# Side-chain changes in a minibinder against a Porphyromonas DUF3256 protein

The target was a DUF3256 domain-containing protein from Porphyromonas. Its binding site combined nonpolar and small polar side chains on β-strands with surrounding loops and helices that carried several charges.

Target sequence: MRRLSLSLLTLLIALSATAQRVDIRQLFLSMPQTVMPTLSEERKKDLLAQYDAHKEGRIYTLKEIPNSLTSTASNIRTLTQDYLELQLDEMSSMQLKVLPKGWRGYMISIVLTSEVVPWQSVLIFYDKQWRRLDTLSYFRFPPLAQLVTDPELLNRNDTKRVLSEVGTLAYSYQWSPTELLLSTKVTTFDLPLYQKLYPEAGQWIKPDGVTYQWKRGQLRSQK

Starting binder, a helical miniprotein of 65 residues: MTAKEAIKEILEELREKLDNTDSRQDRIFFIIQAYDALSQLDATKKLREDFKKEFQEIIDKYLGR

In silico complex, binder last:
Amino acid sequence: MRRLSLSLLTLLIALSATAQRVDIRQLFLSMPQTVMPTLSEERKKDLLAQYDAHKEGRIYTLKEIPNSLTSTASNIRTLTQDYLELQLDEMSSMQLKVLPKGWRGYMISIVLTSEVVPWQSVLIFYDKQWRRLDTLSYFRFPPLAQLVTDPELLNRNDTKRVLSEVGTLAYSYQWSPTELLLSTKVTTFDLPLYQKLYPEAGQWIKPDGVTYQWKRGQLRSQK
Amino acid sequence: MTAKEAIKEILEELREKLDNTDSRQDRIFFIIQAYDALSQLDATKKLREDFKKEFQEIIDKYLGR
Repeated sequence: MRRLSLSLLTLLIALSATAQRVDIRQLFLSMPQTVMPTLSEERKKDLLAQYDAHKEGRIYTLKEIPNSLTSTASNIRTLTQDYLELQLDEMSSMQLKVLPKGWRGYMISIVLTSEVVPWQSVLIFYDKQWRRLDTLSYFRFPPLAQLVTDPELLNRNDTKRVLSEVGTLAYSYQWSPTELLLSTKVTTFDLPLYQKLYPEAGQWIKPDGVTYQWKRGQLRSQK
Repeated sequence: MTAKEAIKEILEELREKLDNTDSRQDRIFFIIQAYDALSQLDATKKLREDFKKEFQEIIDKYLGR
């Protein structure tokens, strides 16, 4: 009985792990061009082949545009069981994260990040058929009080004035390559112009931002 | 179609999309898509510098304050 119970438990653990696995390469290849219009299946296959070659110490040349308008060719930076990060060019990247949903289901998150002025990200959710979902159903934007080093700063008149003059803040999102964690931080005051205009404002911002955990089908603020 | 004409069409379409939304997230999305489309064009070095200047002007207008 004890030996059988341990074997059954081991089997149940293995089945649960298997049920949550997704072939991220096939998921990436199936991504429709409505997400990124020029990411054809051929281009995505080339990017995966390049990644595999580089990981094995081989040279692989993409089918490149000989005189591309961008400074940097695309490349996959990171590929894990549930995470793919693609550098699109010198100014943009895309993150693909697989999120468990329900017993055997999953969802997809895309983060598009631009380093253009102001530097910021877009957080998007899709179902397993790549249909876009309402982001507000899965992510509630953190109150600014959670993103600053001291919430009492928000009561100061100089802080209120700076925030009013800036208007909409810029944010970045970063999925962990290995955990179900999303980092969110304010990036507005990383820009040289705002560092000049508001030299102390960067010190108001938590340098590591706020971390969320994907749990029971939603992003929840840690602690 | 020449690379110059394709750049002009992509940037004109981008400006139209940006004019038709107030959403900052949509604007970032459209800008990233447009820049990627431009990356797939075979263009001369001079054309590349000219487009980057115009593209930066678009970013400043629609995402700057």

All structures and outcomes here were computed rather than measured, so every statement about binding is a prediction from a modeled interface.

The binder's second helix supplied most of the starting contacts, with others coming mainly from the following loop and the third helix. Each variant was made from, and compared with, the best design so far, called the template.

## 1. Q33F

Binder Q33, on helix 2, hydrogen-bonded to the backbone of target V35 and rested against P37. With phenylalanine there, the variant ranked higher and became the template. F33 gave up the hydrogen bond and lay against target P37 and T38, suggesting that nonpolar coverage of this loop was worth more than the polar contact.

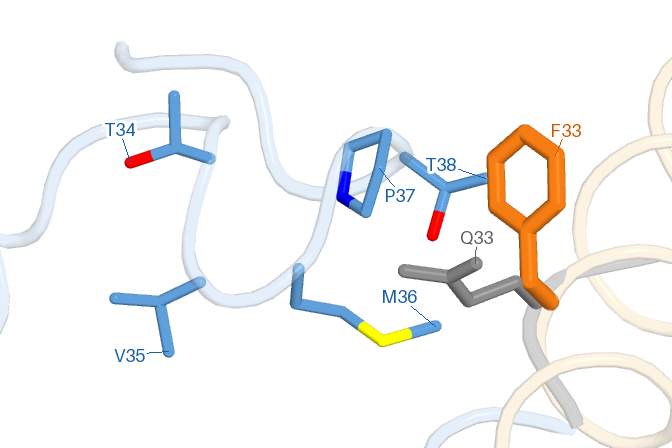
Q33F beside target V35, P37 and T38, with the old side chain in gray, the new one in orange and target residues in blue. Dashes in these pictures mark polar contacts in a single prediction; a bond that most other predictions lack is treated as absent in the text.

## 2. D42A

In the binder loop after helix 2, D42 touched target I65. Trimming it to alanine gave a variant that ranked far lower, and D42 was kept. The binder could not be placed reliably on the target. The I65 contact hardly explains so large an effect, though aspartate may have helped shape the loop.

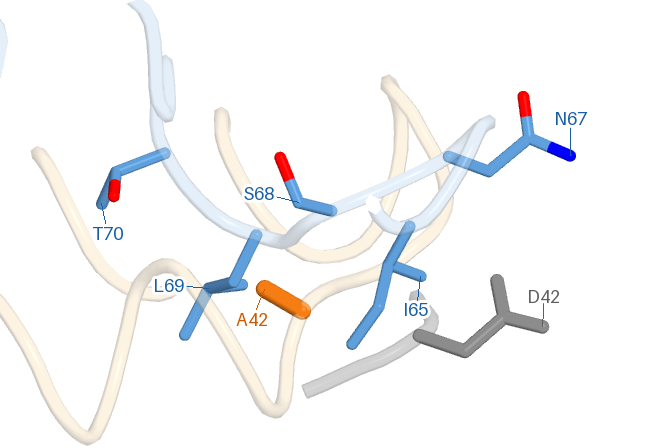
D42A, overlaid on the template's pose, near target I65, N67 and S68.

## 3. R24L and Q25S

Two neighbors early in helix 2 changed together. Binder R24 had hydrogen-bonded to target Q120 and touched T168, while Q25 had leaned on target V122. The pair scored far below the template and was dropped. No dependable model of the complex emerged. Leucine cannot form a side-chain hydrogen bond and serine has less reach than glutamine, so either change could have been responsible.

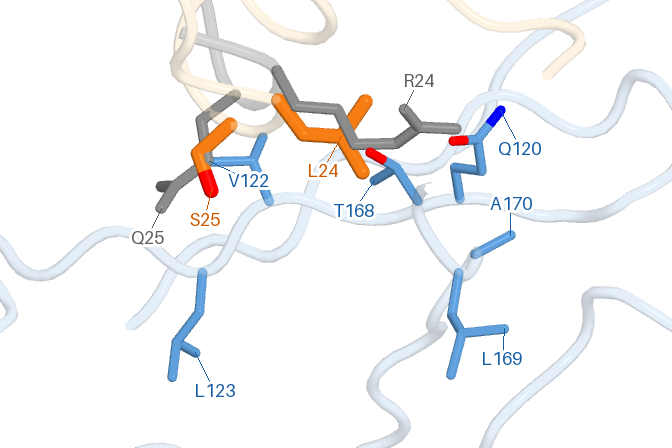
R24L and Q25S with target Q120, V122 and T168.

## 4. F55L

On helix 3, binder F55 lay against target M91. Replacing it with leucine was predicted to stabilize the complex, and the change was carried forward. L55 still touched M91, while binder Y35 stopped resting against target E90. These contacts do not explain the gain; perhaps the smaller side chain fitted more easily beside the methionine.

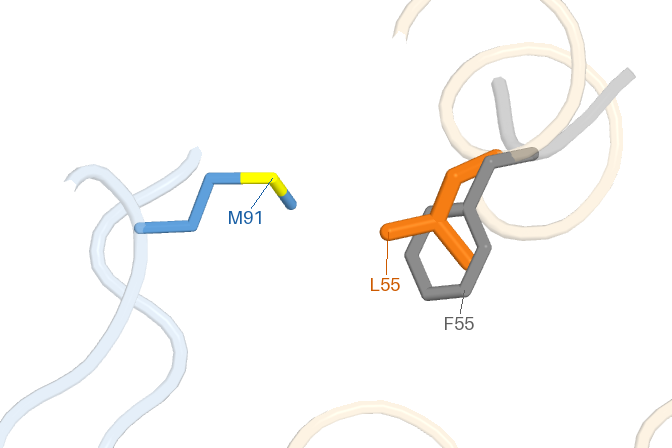
F55L next to target M91.

## 5. A37H and S39Q

Both changes enlarged small residues on helix 2. Binder A37 had only grazed target T38, and S39 had shared a backbone-to-backbone hydrogen bond with target L69. The variant ranked far worse, leaving the template unchanged. Its position on the target was uncertain. Added bulk at either site might have kept the helix from approaching the target's loops.

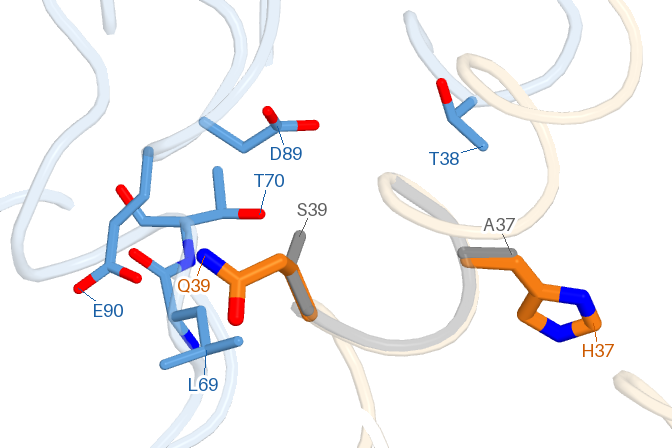
A37H and S39Q, superimposed on the template's pose, near target T38, L69 and T70.

## 6. I32L and Y35N

In the middle of helix 2, binder I32 sat against the target strand residues S92, L112, T113 and S114, and Y35 lay along target D89 and M91. Changing them to leucine and asparagine put the variant far below the template, and neither was retained. Modeling gave no trustworthy arrangement. The altered branching at 32, the missing ring at 35, or both may have spoiled the fit.

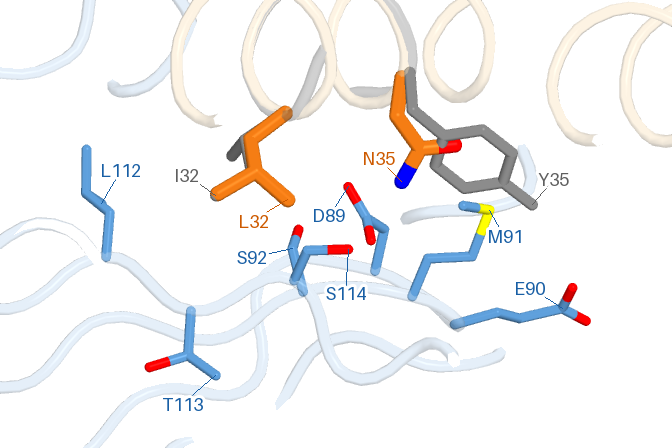
I32L and Y35N, overlaid on the template's pose, with target D89, M91, S92 and L112.

## 7. R24Y and F33I

Tyrosine replaced binder R24, which contacted target Q120 and T168, and isoleucine replaced F33, which covered target P37 and T38. This combination ranked better and became the template.

Y24 preserved both the Q120 hydrogen bond and the T168 contact, while I33 met target M36 and P37. Elsewhere, binder Y35, D36 and R65 gained contact with target E90, D89 and P118, respectively, and binder I59 and L63 parted from target V116 and Q120. Isoleucine plausibly suited the nonpolar methionine and proline, but neither change can be credited alone.

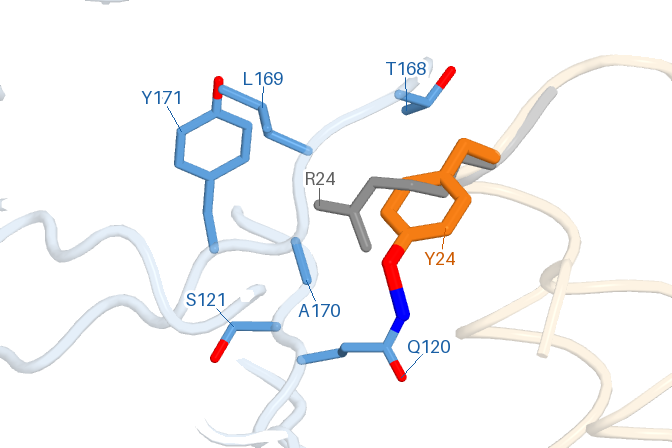
R24Y with target Q120, S121 and T168.

## 8. Q25S and D36Y

Binder Q25, which touched target V122, became serine, and D36 became tyrosine. From helix 2, D36 had hydrogen-bonded to target T38, formed a salt bridge with R43, and touched L88 and the similarly charged D89. The variant ranked far lower and was set aside. No reliable complex was obtained. Tyrosine cannot supply the salt bridge, a possible cause, although Q25S may also have contributed.

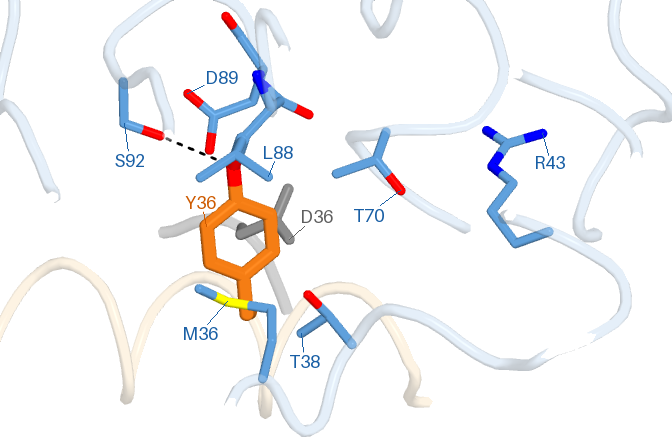
D36Y among target T38, R43, L88 and D89.

## 9. Y35N and D36H

Binder Y35 now lay along target D89, E90 and M91 and hydrogen-bonded to E90, while D36 paired with target R43. Substituting asparagine and histidine was predicted to destabilize the complex greatly, so the template stood. The new contacts could not be assigned with confidence. Removing a broad ring and a negative charge together left their separate costs unknown.

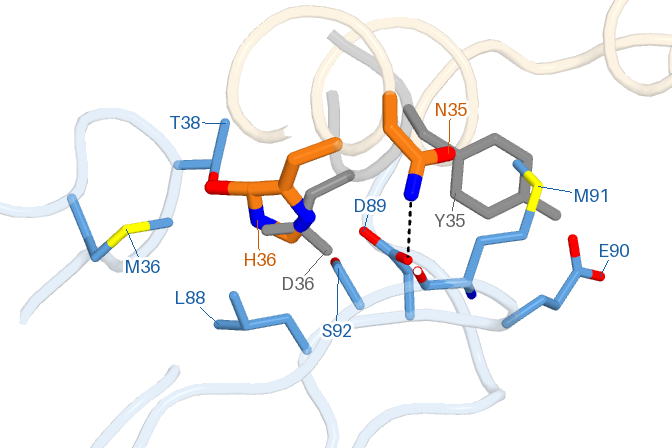
Y35N and D36H near target T38, D89, E90 and M91.

## 10. D36E

This change lengthened binder D36, the partner of target T38 and R43, by one methylene group while keeping its charge. The variant scored far below the template, and aspartate stayed.

E36 retained the hydrogen bond, the salt bridge and the L88 contact. It also reached target M36, and remained near the negative charge of D89 without nestling against it. Binder Q40 gained contact with target T38. Little here accounts for the large drop; the longer side chain may have made the same bonds only under strain.

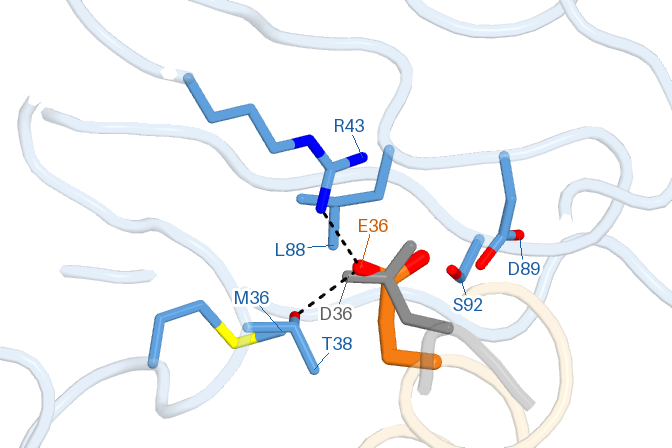
D36E with target M36, T38, R43 and D89.

## 11. I28S

Binder I28, on helix 2, rested on the target strand residues Q120 and V122. Serine in its place ranked far worse and was not adopted. The model left the binder's placement unresolved. A small polar side chain probably could not cover the surface that isoleucine had buried.

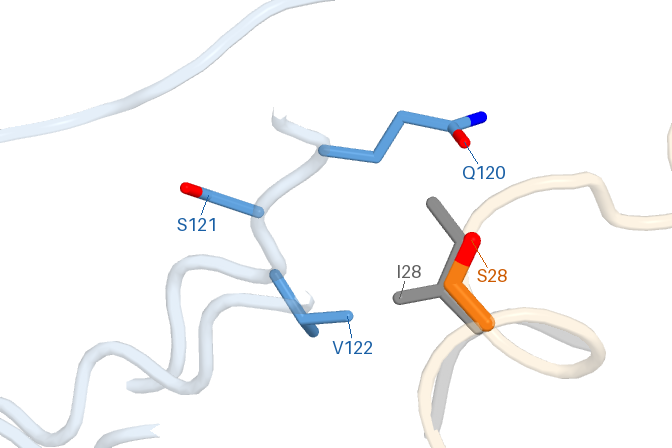
I28S, superimposed on the template's pose, beside target Q120, S121 and V122.

## 12. I32S

One helical turn along, serine replaced binder I32, which spanned target S92 and L112 through S114. The result ranked far lower, so I32 remained. No convincing docked structure was found. Serine likely left a gap in the middle of the interface and offered little nonpolar surface to L112.

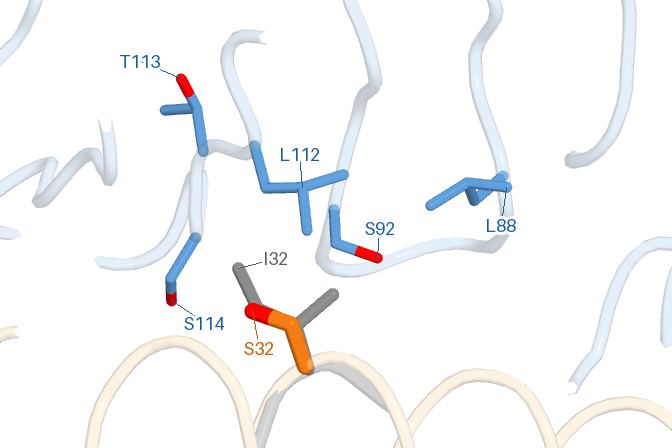
I32S, overlaid on the template's pose, with target S92, L112, T113 and S114.

## 13. D36F

Phenylalanine took the place of binder D36, whose carboxylate engaged target T38 and R43. The change was predicted to destabilize the complex severely and was discarded. The resulting geometry was too uncertain to interpret. A bulky neutral ring can make neither polar bond, and together with D36E, this suggested that the site favored both negative charge and short reach.

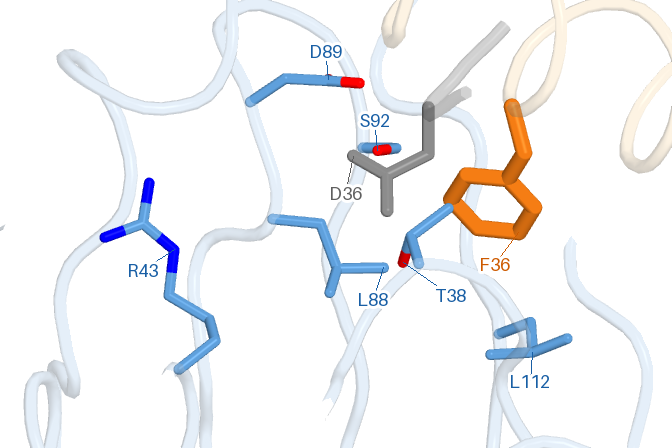
D36F among target T38, R43, L88 and D89.

## 14. I32T

Binder I32, seated against target L112 and its strand neighbors, was changed to threonine, which also branches at the β-carbon. This variant scored far below the template and was not kept. It had no well-defined position on the target. Branching alone was apparently insufficient when the side chain was smaller and more polar.

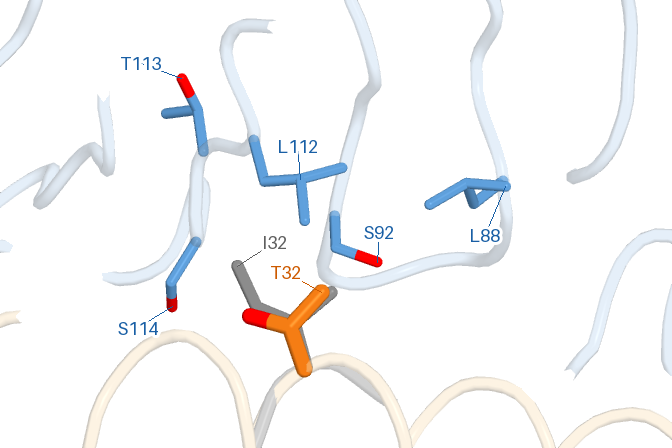
I32T, laid over the template's pose, near target S92, L112 and S114.

## 15. I33F and A37K

Binder I33, against target M36 and P37, returned to phenylalanine, while A37, just brushing target T38, became lysine. The pair ranked far worse, and the template was retained. The complex could not be modeled reliably. Because F33 had been accommodated earlier, the long, charged lysine was the likelier cause, though it was not tested alone.

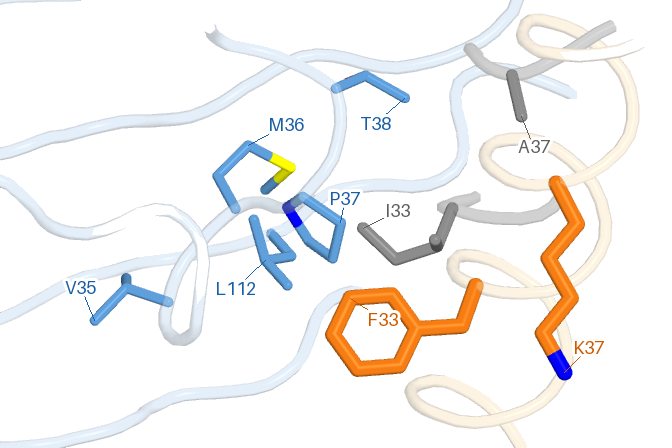
I33F and A37K beside target M36, P37 and T38.

## 16. I33K and R65F

Lysine replaced binder I33 beside target M36 and P37, and phenylalanine replaced the terminal R65, which touched target P118 and L191. Together they ranked far lower, and neither was carried forward.

The binder shifted. K33 kept only P37, while F65 added target Y194 to the old contacts. Binder I7, I28 and D36 gained target L69, S121 and M36, respectively, but I32 lost target S92, and Y35 lost its D89 contact and E90 hydrogen bond. A charge beside the nonpolar loop may have displaced helix 2, although F65 could also have driven the movement.

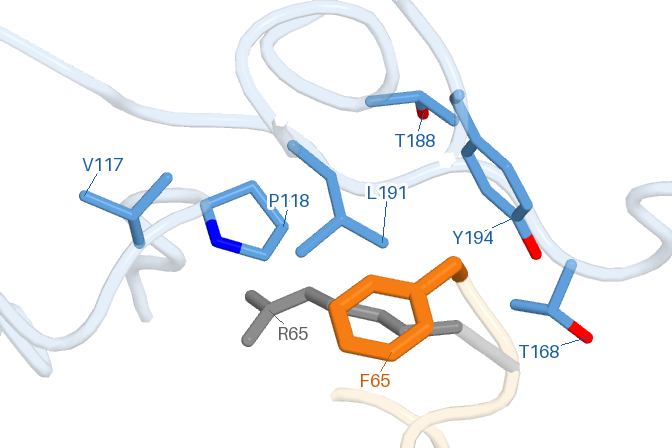
R65F near target P118, L191 and Y194, with the old binder overlaid on the new pose.

## 17. Y24K and I32L

Binder Y24, which hydrogen-bonded to target Q120 and touched T168, became lysine. I32, over target S92 and L112 through S114, became leucine. The variant scored far below the template and was dropped.

In a shifted complex, K24 kept T168 but lacked the Q120 bond, and L32 missed S92. Binder D36, L55 and R65 also lost target L88, M91 and P118, respectively. Either the absent hydrogen bond or leucine's different shape could have unsettled the wider interface.

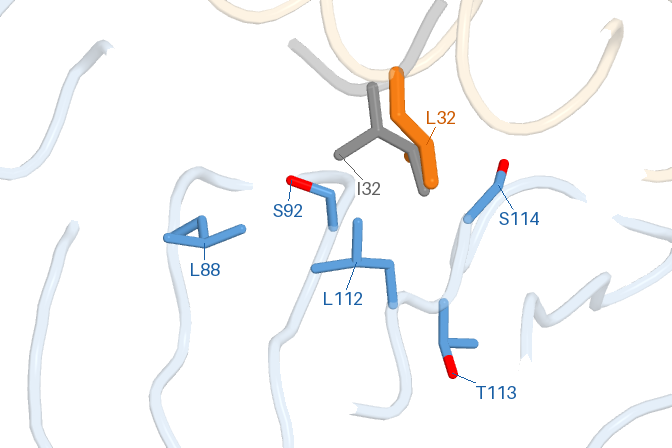
I32L with target S92, L112, T113 and S114.

## 18. Y24R and F29I

Binder Y24, the partner of target Q120 and T168, reverted to arginine. F29, which reached from helix 2 to target L112 and I124, became isoleucine. This variant ranked higher and became the template.

R24 maintained the Q120 hydrogen bond and T168 contact, and I29 settled against target V122. Binder D36 gained target M36, while R65 lost target P118. A smaller nonpolar residue at 29 may have seated the helix better, but its effect was not separated from that of the arginine.

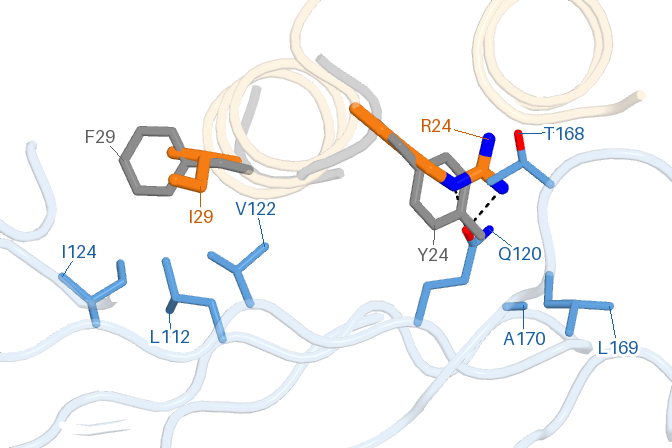
Y24R and F29I with target L112, Q120, V122, I124 and T168.

## The final design and what the target favored

Variant 18 was the best overall. It differed from the start by F29I, Q33I and F55L, ranked far above it, and had a confidently predicted interface.

Final sequence: MTAKEAIKEILEELREKLDNTDSRQDRIIFIIIAYDALSQLDATKKLREDFKKELQEIIDKYLGR

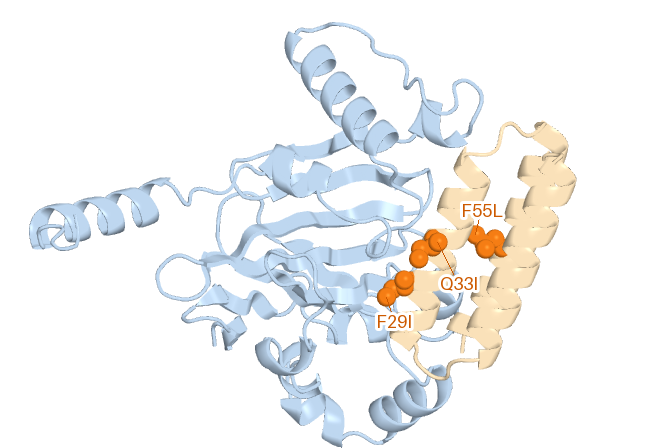
The whole final complex, with the target in pale blue, the binder in pale orange and side chains that differ from the start as orange spheres.

The predictions favored an interface carried by binder helix 2. The clearest evidence came from single changes, which supported isoleucine at 28 against target Q120 and V122, isoleucine at 32 against the strands around L112, and a short, acidic D36 facing target T38 and R43. They also supported leucine over phenylalanine at 55, beside target M91, and aspartate over alanine at 42, although D42 lay outside the final interface.

Binder position 33 did best with a nonpolar side chain against target P37. Paired changes gave less certain support to isoleucine at 29, glutamine at 25, tyrosine at 35, and arginine or tyrosine at 24 to hydrogen-bond with target Q120.

The predictions disfavored small polar residues at binder positions 28 and 32, and longer or aromatic ones at 36. With less certainty, they also argued against leucine at 32, lysine at 33, and added bulk at 37 and 39.